# Fitting a minibinder to nucleoside 2-deoxyribosyltransferase

A tryptophan sits on a helix of nucleoside 2-deoxyribosyltransferase from Alphaproteobacteria, with methionines and arginines for company. That patch is the target of an 87-residue helical minibinder.

Target sequence: MNTVYLAGPISGLNYQGATDWRDYAREVLAANGIKGLSPMRGKSALAGLDKLGHKPEDCGHLAHLTPLATQRGVMTRDRFDATRCDVLLVNFLGATAVSMGTVMEIAWADNCRIPIVCAMELGNVHEHIMLCEAIGYRVDTLESALDIVVSILG

Starting binder: MRKYPNITPEDEERLALLILRIFRKLQAAMGGGGEEIDYETARNYLEVFLEDSKDYYGFRNFMLKYFRMLLTEEDIRLLEEFARKYQ

The binder begins with its second and third helices against the target's Trp108 and Met104, while its first covers Met100. Every structure and binding effect here is computed, not measured. Each mutant is built on the best design so far, the baseline, and mutations always refer to the binder.

## 1. V48A, F49M and M69E

Hypothetically, would these mutations weaken or strengthen predicted binding?

Result: Predicted binding is far stronger, and this becomes the baseline.

On binder helix 2, Val48 touches the target's Met75 and Trp108. The smaller Ala48 keeps Trp108, nestles against Arg79 and hydrogen-bonds to it through the backbone, perhaps because the helix can approach more closely. Met49 retains Phe49's contact with target Met104, and Glu69 on helix 3 newly reaches Met130. No mutation can claim the gain alone.

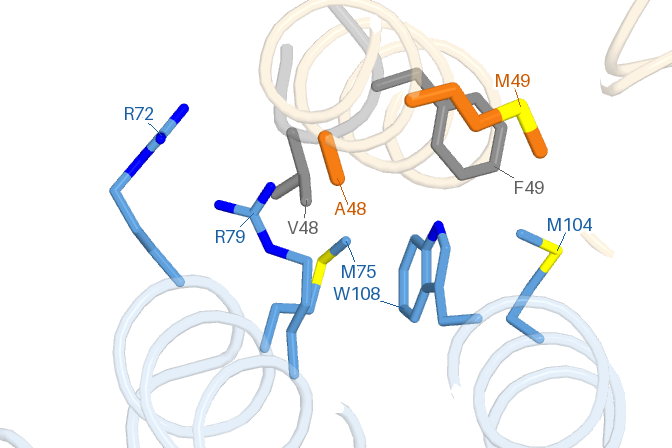
V48A and F49M near target Met75, Arg79, Met104 and Trp108, with old side chains gray, new ones orange and target residues blue. Dashes in these pictures mark polar contacts in a single prediction; the text counts only contacts that most of the models share.

## 2. F23I and N44D

After these mutations, how well is the binder expected to hold on?

Result: Less well than before, by prediction, so the baseline stays.

Phe23 on binder helix 1 spans the target's Met100 and Met104, but the shorter isoleucine reaches only Met100. Asp44 preserves Asn44's hydrogen bond to target Gln71, making the lost hydrophobic cover the likelier cause.

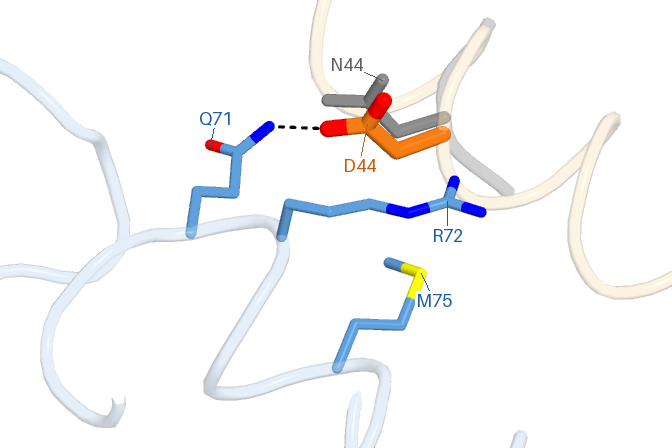
N44D beside target Gln71, Arg72 and Met75.

## 3. I7M and T41E

Is this mutant predicted to bind better or worse than the baseline?

Result: Better, as computed, and both mutations carry forward.

Binder position 7, in a loop, has no lasting target contact either way. On helix 2, Thr41's hydrogen bond to target Gln71 gives way to Glu41 grazing His54, Lys55 and Gln71. An acid might suit the nearby lysine, but the contacts don't explain the gain.

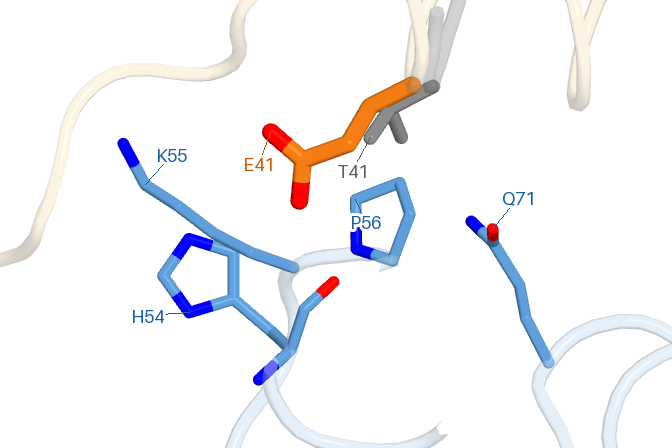
T41E with target His54, Lys55, Pro56 and Gln71.

## 4. Q27F and A48W

In principle, would this pair hurt modelled binding or help it?

Result: It hurts badly in the model and is dropped.

Binder Phe27 adds target Val98 to Gln27's Met100 contact. Trp48 touches Met75, Arg79 and Trp108, as Ala48 now does, but loses the backbone hydrogen bond, and binder Tyr45 leaves Met75. The big ring may prop the helix away.

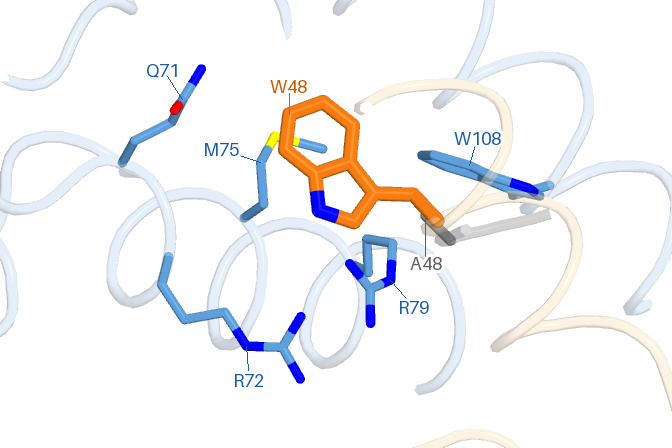
A48W among target Met75, Arg79 and Trp108.

## 5. Y56F and L78E

How does the binder fare with these mutations?

Result: It is predicted to bind better than before, giving a new baseline.

Neither position, on binder helices 3 and 4, steadily touches the target before or after. Elsewhere, binder Leu26 gains target His128, while Met30 loses Ile129 and Tyr66 loses Leu131. Any benefit seems indirect.

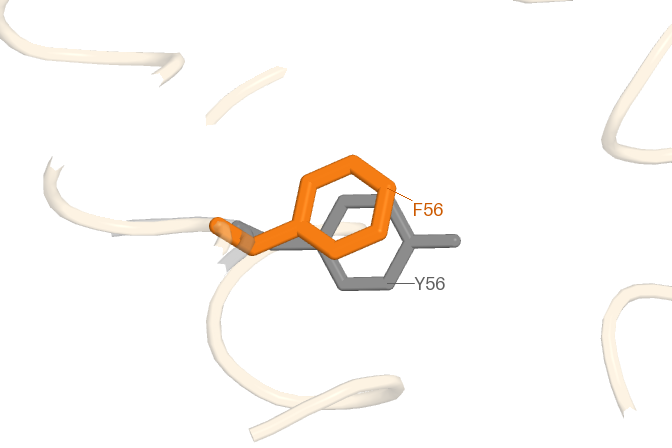
Y56F, with no target residue close enough to draw.

## 6. Q27E, Y45L and E69D

Would this mutant outdo the baseline or trail it?

Result: It trails far behind in predicted binding, and the baseline stands.

Tyr45 on binder helix 2 lies against target Met75 and Met104 and hydrogen-bonds to Gly101's backbone. Leucine, shorter and without a hydroxyl, keeps only Met104. Glu27 still meets Met100 and Asp69 gains a hydrogen bond to His128, so suspicion falls on the missing tyrosine.

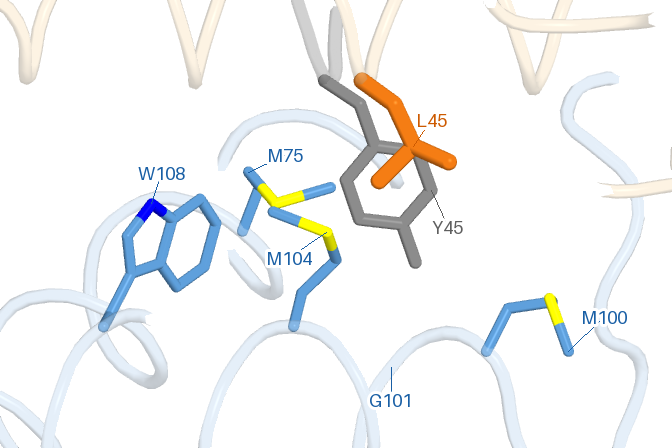
Y45L near target Met75, Gly101 and Met104.

## 7. Y45A, A48M and F67M

Hypothetically, would these mutations make computed binding worse or better?

Result: Far worse, the model says, so none is kept.

The mutant finds no reliable placement, leaving its contacts unknown. It removes the binder's Tyr45 ring, enlarges Ala48, and replaces Phe67, which rests on target Val103 and Met104. Any of these could be responsible.

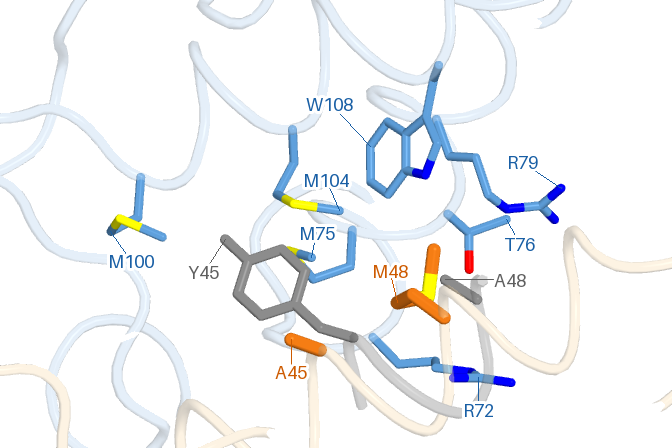
A48M and Y45A near target Met75, Arg79, Met104 and Trp108.

## 8. R2H, L26F and Y66E

With these mutations in place, how well is it expected to bind?

Result: Less well, according to the prediction, and the baseline is unchanged.

Tyr66 on binder helix 3 lies along target Ala107, Asp110 and Asn111, hydrogen-bonding to Asp110 and the Asn111 backbone. Glu66 loses those bonds and sets one negative charge beside another. That plausibly outweighs His2 removing binder Arg2's repulsion with target Arg72. Phe26, meanwhile, trades Leu26's Met100 and His128 contacts for Val103, Met130 and Leu131.

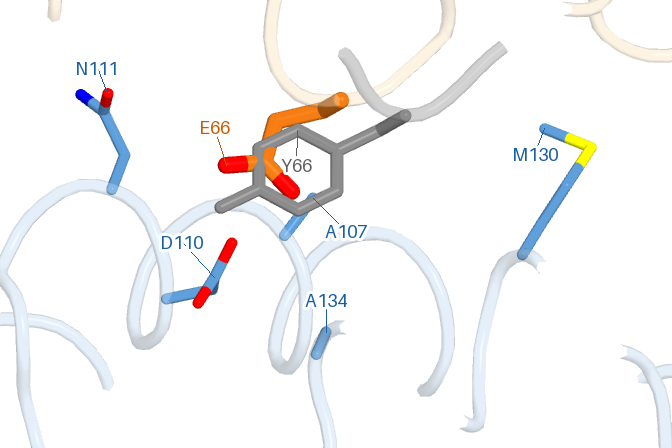
Y66E beside target Ala107, Asp110 and Asn111.

## 9. E40Y and A48F

Is this mutant predicted to bind more or less tightly than the baseline?

Result: Much less tightly, as modelled, so it is set aside.

Binder Glu40 has no steady partner, and Tyr40 only brushes target Gln71. Phe48 keeps alanine's contacts, backbone bond included, and adds Arg72, but binder Met49 loses Trp108. Bulk at 48 may displace its neighbor.

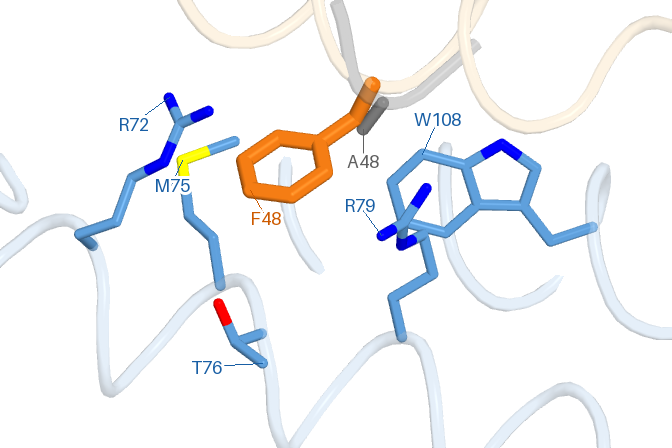
A48F with target Arg72, Met75, Arg79 and Trp108.

## 10. A48L and F67L

In theory, would these leucines hinder modelled binding or improve it?

Result: They are predicted to hinder it, and neither stays.

Binder Leu48 preserves alanine's contacts, yet Met49 again leaves target Trp108. On helix 3, Leu67 gives up Phe67's hold on Val103 and Met104. Crowding at one position and a gap at the other could both contribute.

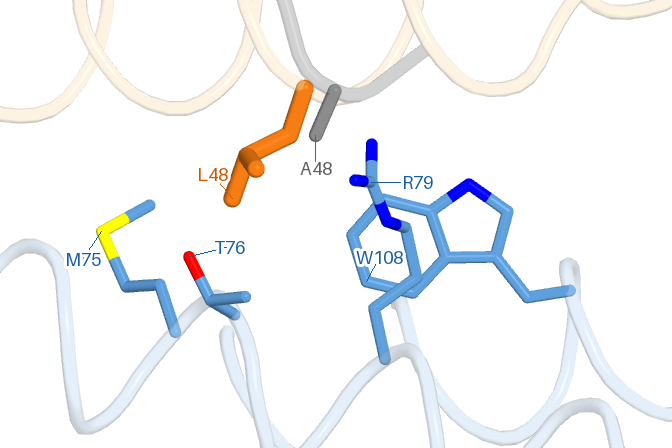
A48L against target Met75, Arg79 and Trp108.

## 11. L26W and Y45R

After this pair of mutations, how strong is predicted binding?

Result: It is computed to be much weaker than before, so the baseline holds.

Binder Arg45 reaches target Met75 and Met100 but loses tyrosine's Met104 contact and Gly101 bond. A charged tip likely suits these oily methionines poorly. Trp26 keeps Met100 and exchanges His128 for Val103.

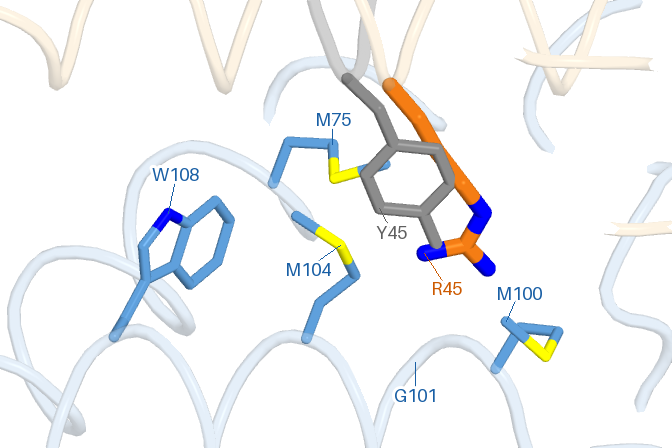
Y45R among target Met75, Met100, Gly101 and Met104.

## 12. F23L, L26N and D52E

Is this mutant expected to bind better or worse than the baseline?

Result: Far worse in the prediction, and it is discarded.

The model cannot place it with confidence. In the baseline, binder Phe23 and Leu26 cover target Met100, while Asp52 forms a salt bridge with Arg79 and touches Trp108. Reducing that oily cover or lengthening the acid could each unsettle the fit.

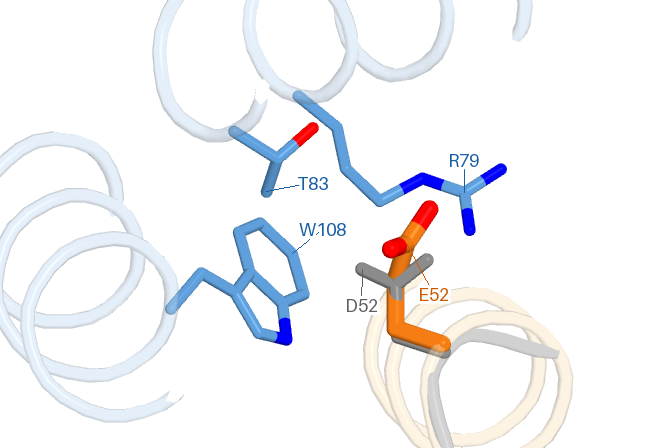
D52E laid onto the baseline's pose, near target Arg79, Thr83 and Trp108.

## 13. N44H and F67I

Hypothetically, would these mutations loosen or tighten predicted binding?

Result: They are expected to loosen it greatly, and both are dropped.

No trustworthy pose emerges. The mutations replace binder Asn44, which hydrogen-bonds to target Gln71, and the Phe67 ring over Val103 and Met104. Their effects cannot be separated.

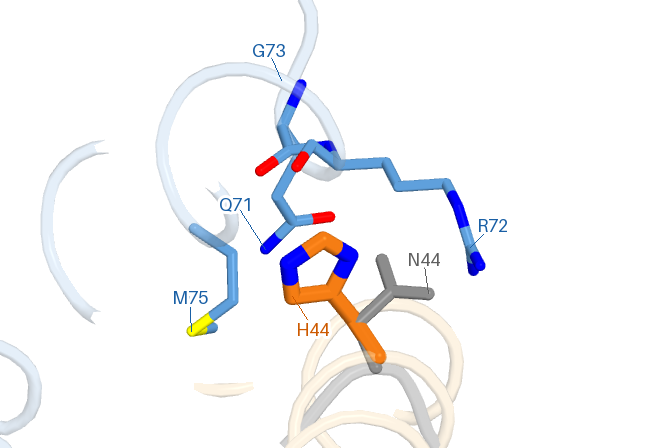
N44H laid onto the baseline's pose, beside target Gln71, Arg72 and Met75.

## 14. Y45I, M49V and K65I

How well does the binder do after these mutations?

Result: It is predicted to bind far less well, leaving the baseline in place.

Of tyrosine's target partners, binder Ile45 keeps only Met104. Val49 merely skims Met104 and Trp108, where methionine sits firmly, and Ile65 on helix 3 forfeits Lys65's salt bridge with Asp110. These short, branched side chains apparently lack the reach, and isoleucine also lacks the charge.

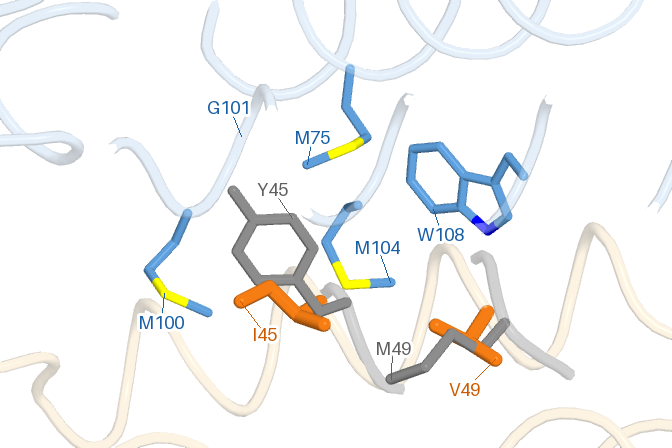
Y45I and M49V near target Met75, Gly101, Met104 and Trp108.

## 15. E41K, A48V and K65M

Would this mutant beat the baseline or fall short?

Result: It falls far short in computed binding and is not kept.

In the current baseline, binder Glu41 hydrogen-bonds to target Gln71, whereas Lys41 only touches it. Val48 loses Met75 and the backbone bond to Arg79, and binder Met49 slips off Trp108. Met65 cannot form the Asp110 salt bridge. All are plausible costs.

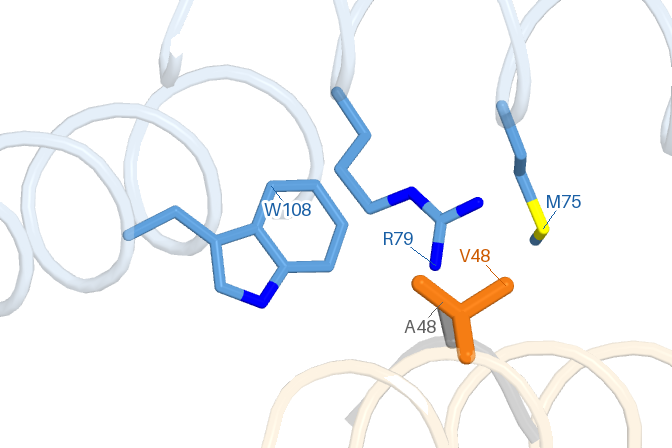
A48V beside target Met75, Arg79 and Trp108.

## What this target wants

The best design is mutant 5, carrying I7M, T41E, V48A, F49M, Y56F, M69E and L78E. Its interface is confidently modelled, with predicted binding far better than the start's.

Final binder: MRKYPNMTPEDEERLALLILRIFRKLQAAMGGGGEEIDYEEARNYLEAMLEDSKDFYGFRNFMLKYFRELLTEEDIRELEEFARKYQ

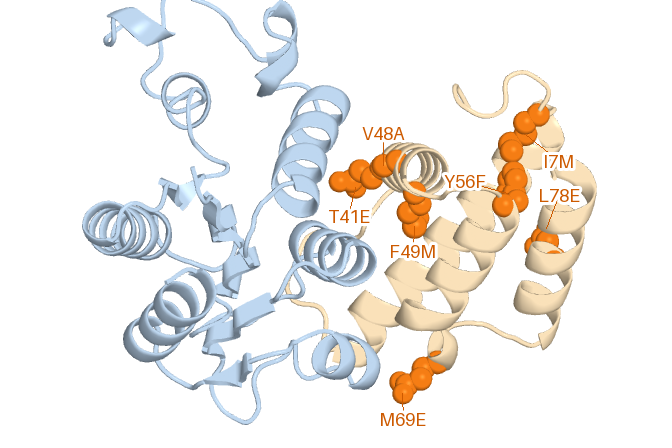
The final complex, with the target pale blue, the binder pale orange and side chains that differ from the start as orange spheres.

Mutations always came in groups, so single-position lessons are inferences. The predictions favor a hydrophobic center, with binder Phe23, Tyr45, Met49, Phe62 and Phe67 around target Met104, and Phe23 and Leu26 over Met100. Tyrosine seems to suit 45 because it both covers methionines and hydrogen-bonds to Gly101's backbone. At 48, facing target Arg79 and Trp108, they favor the small alanine: every mutant that enlarged it fared worse.

Around the rim, they favor matched polar partners: binder Glu41 and Asn44 for target Gln71, Glu47 for Arg72, Glu51 and Asp52 for Arg79, and Lys65 and Tyr66 for Asp110. They argue against bulk at 48, giving up the rings at 23, 45 or 67, and placing an acid beside the target's Asp110.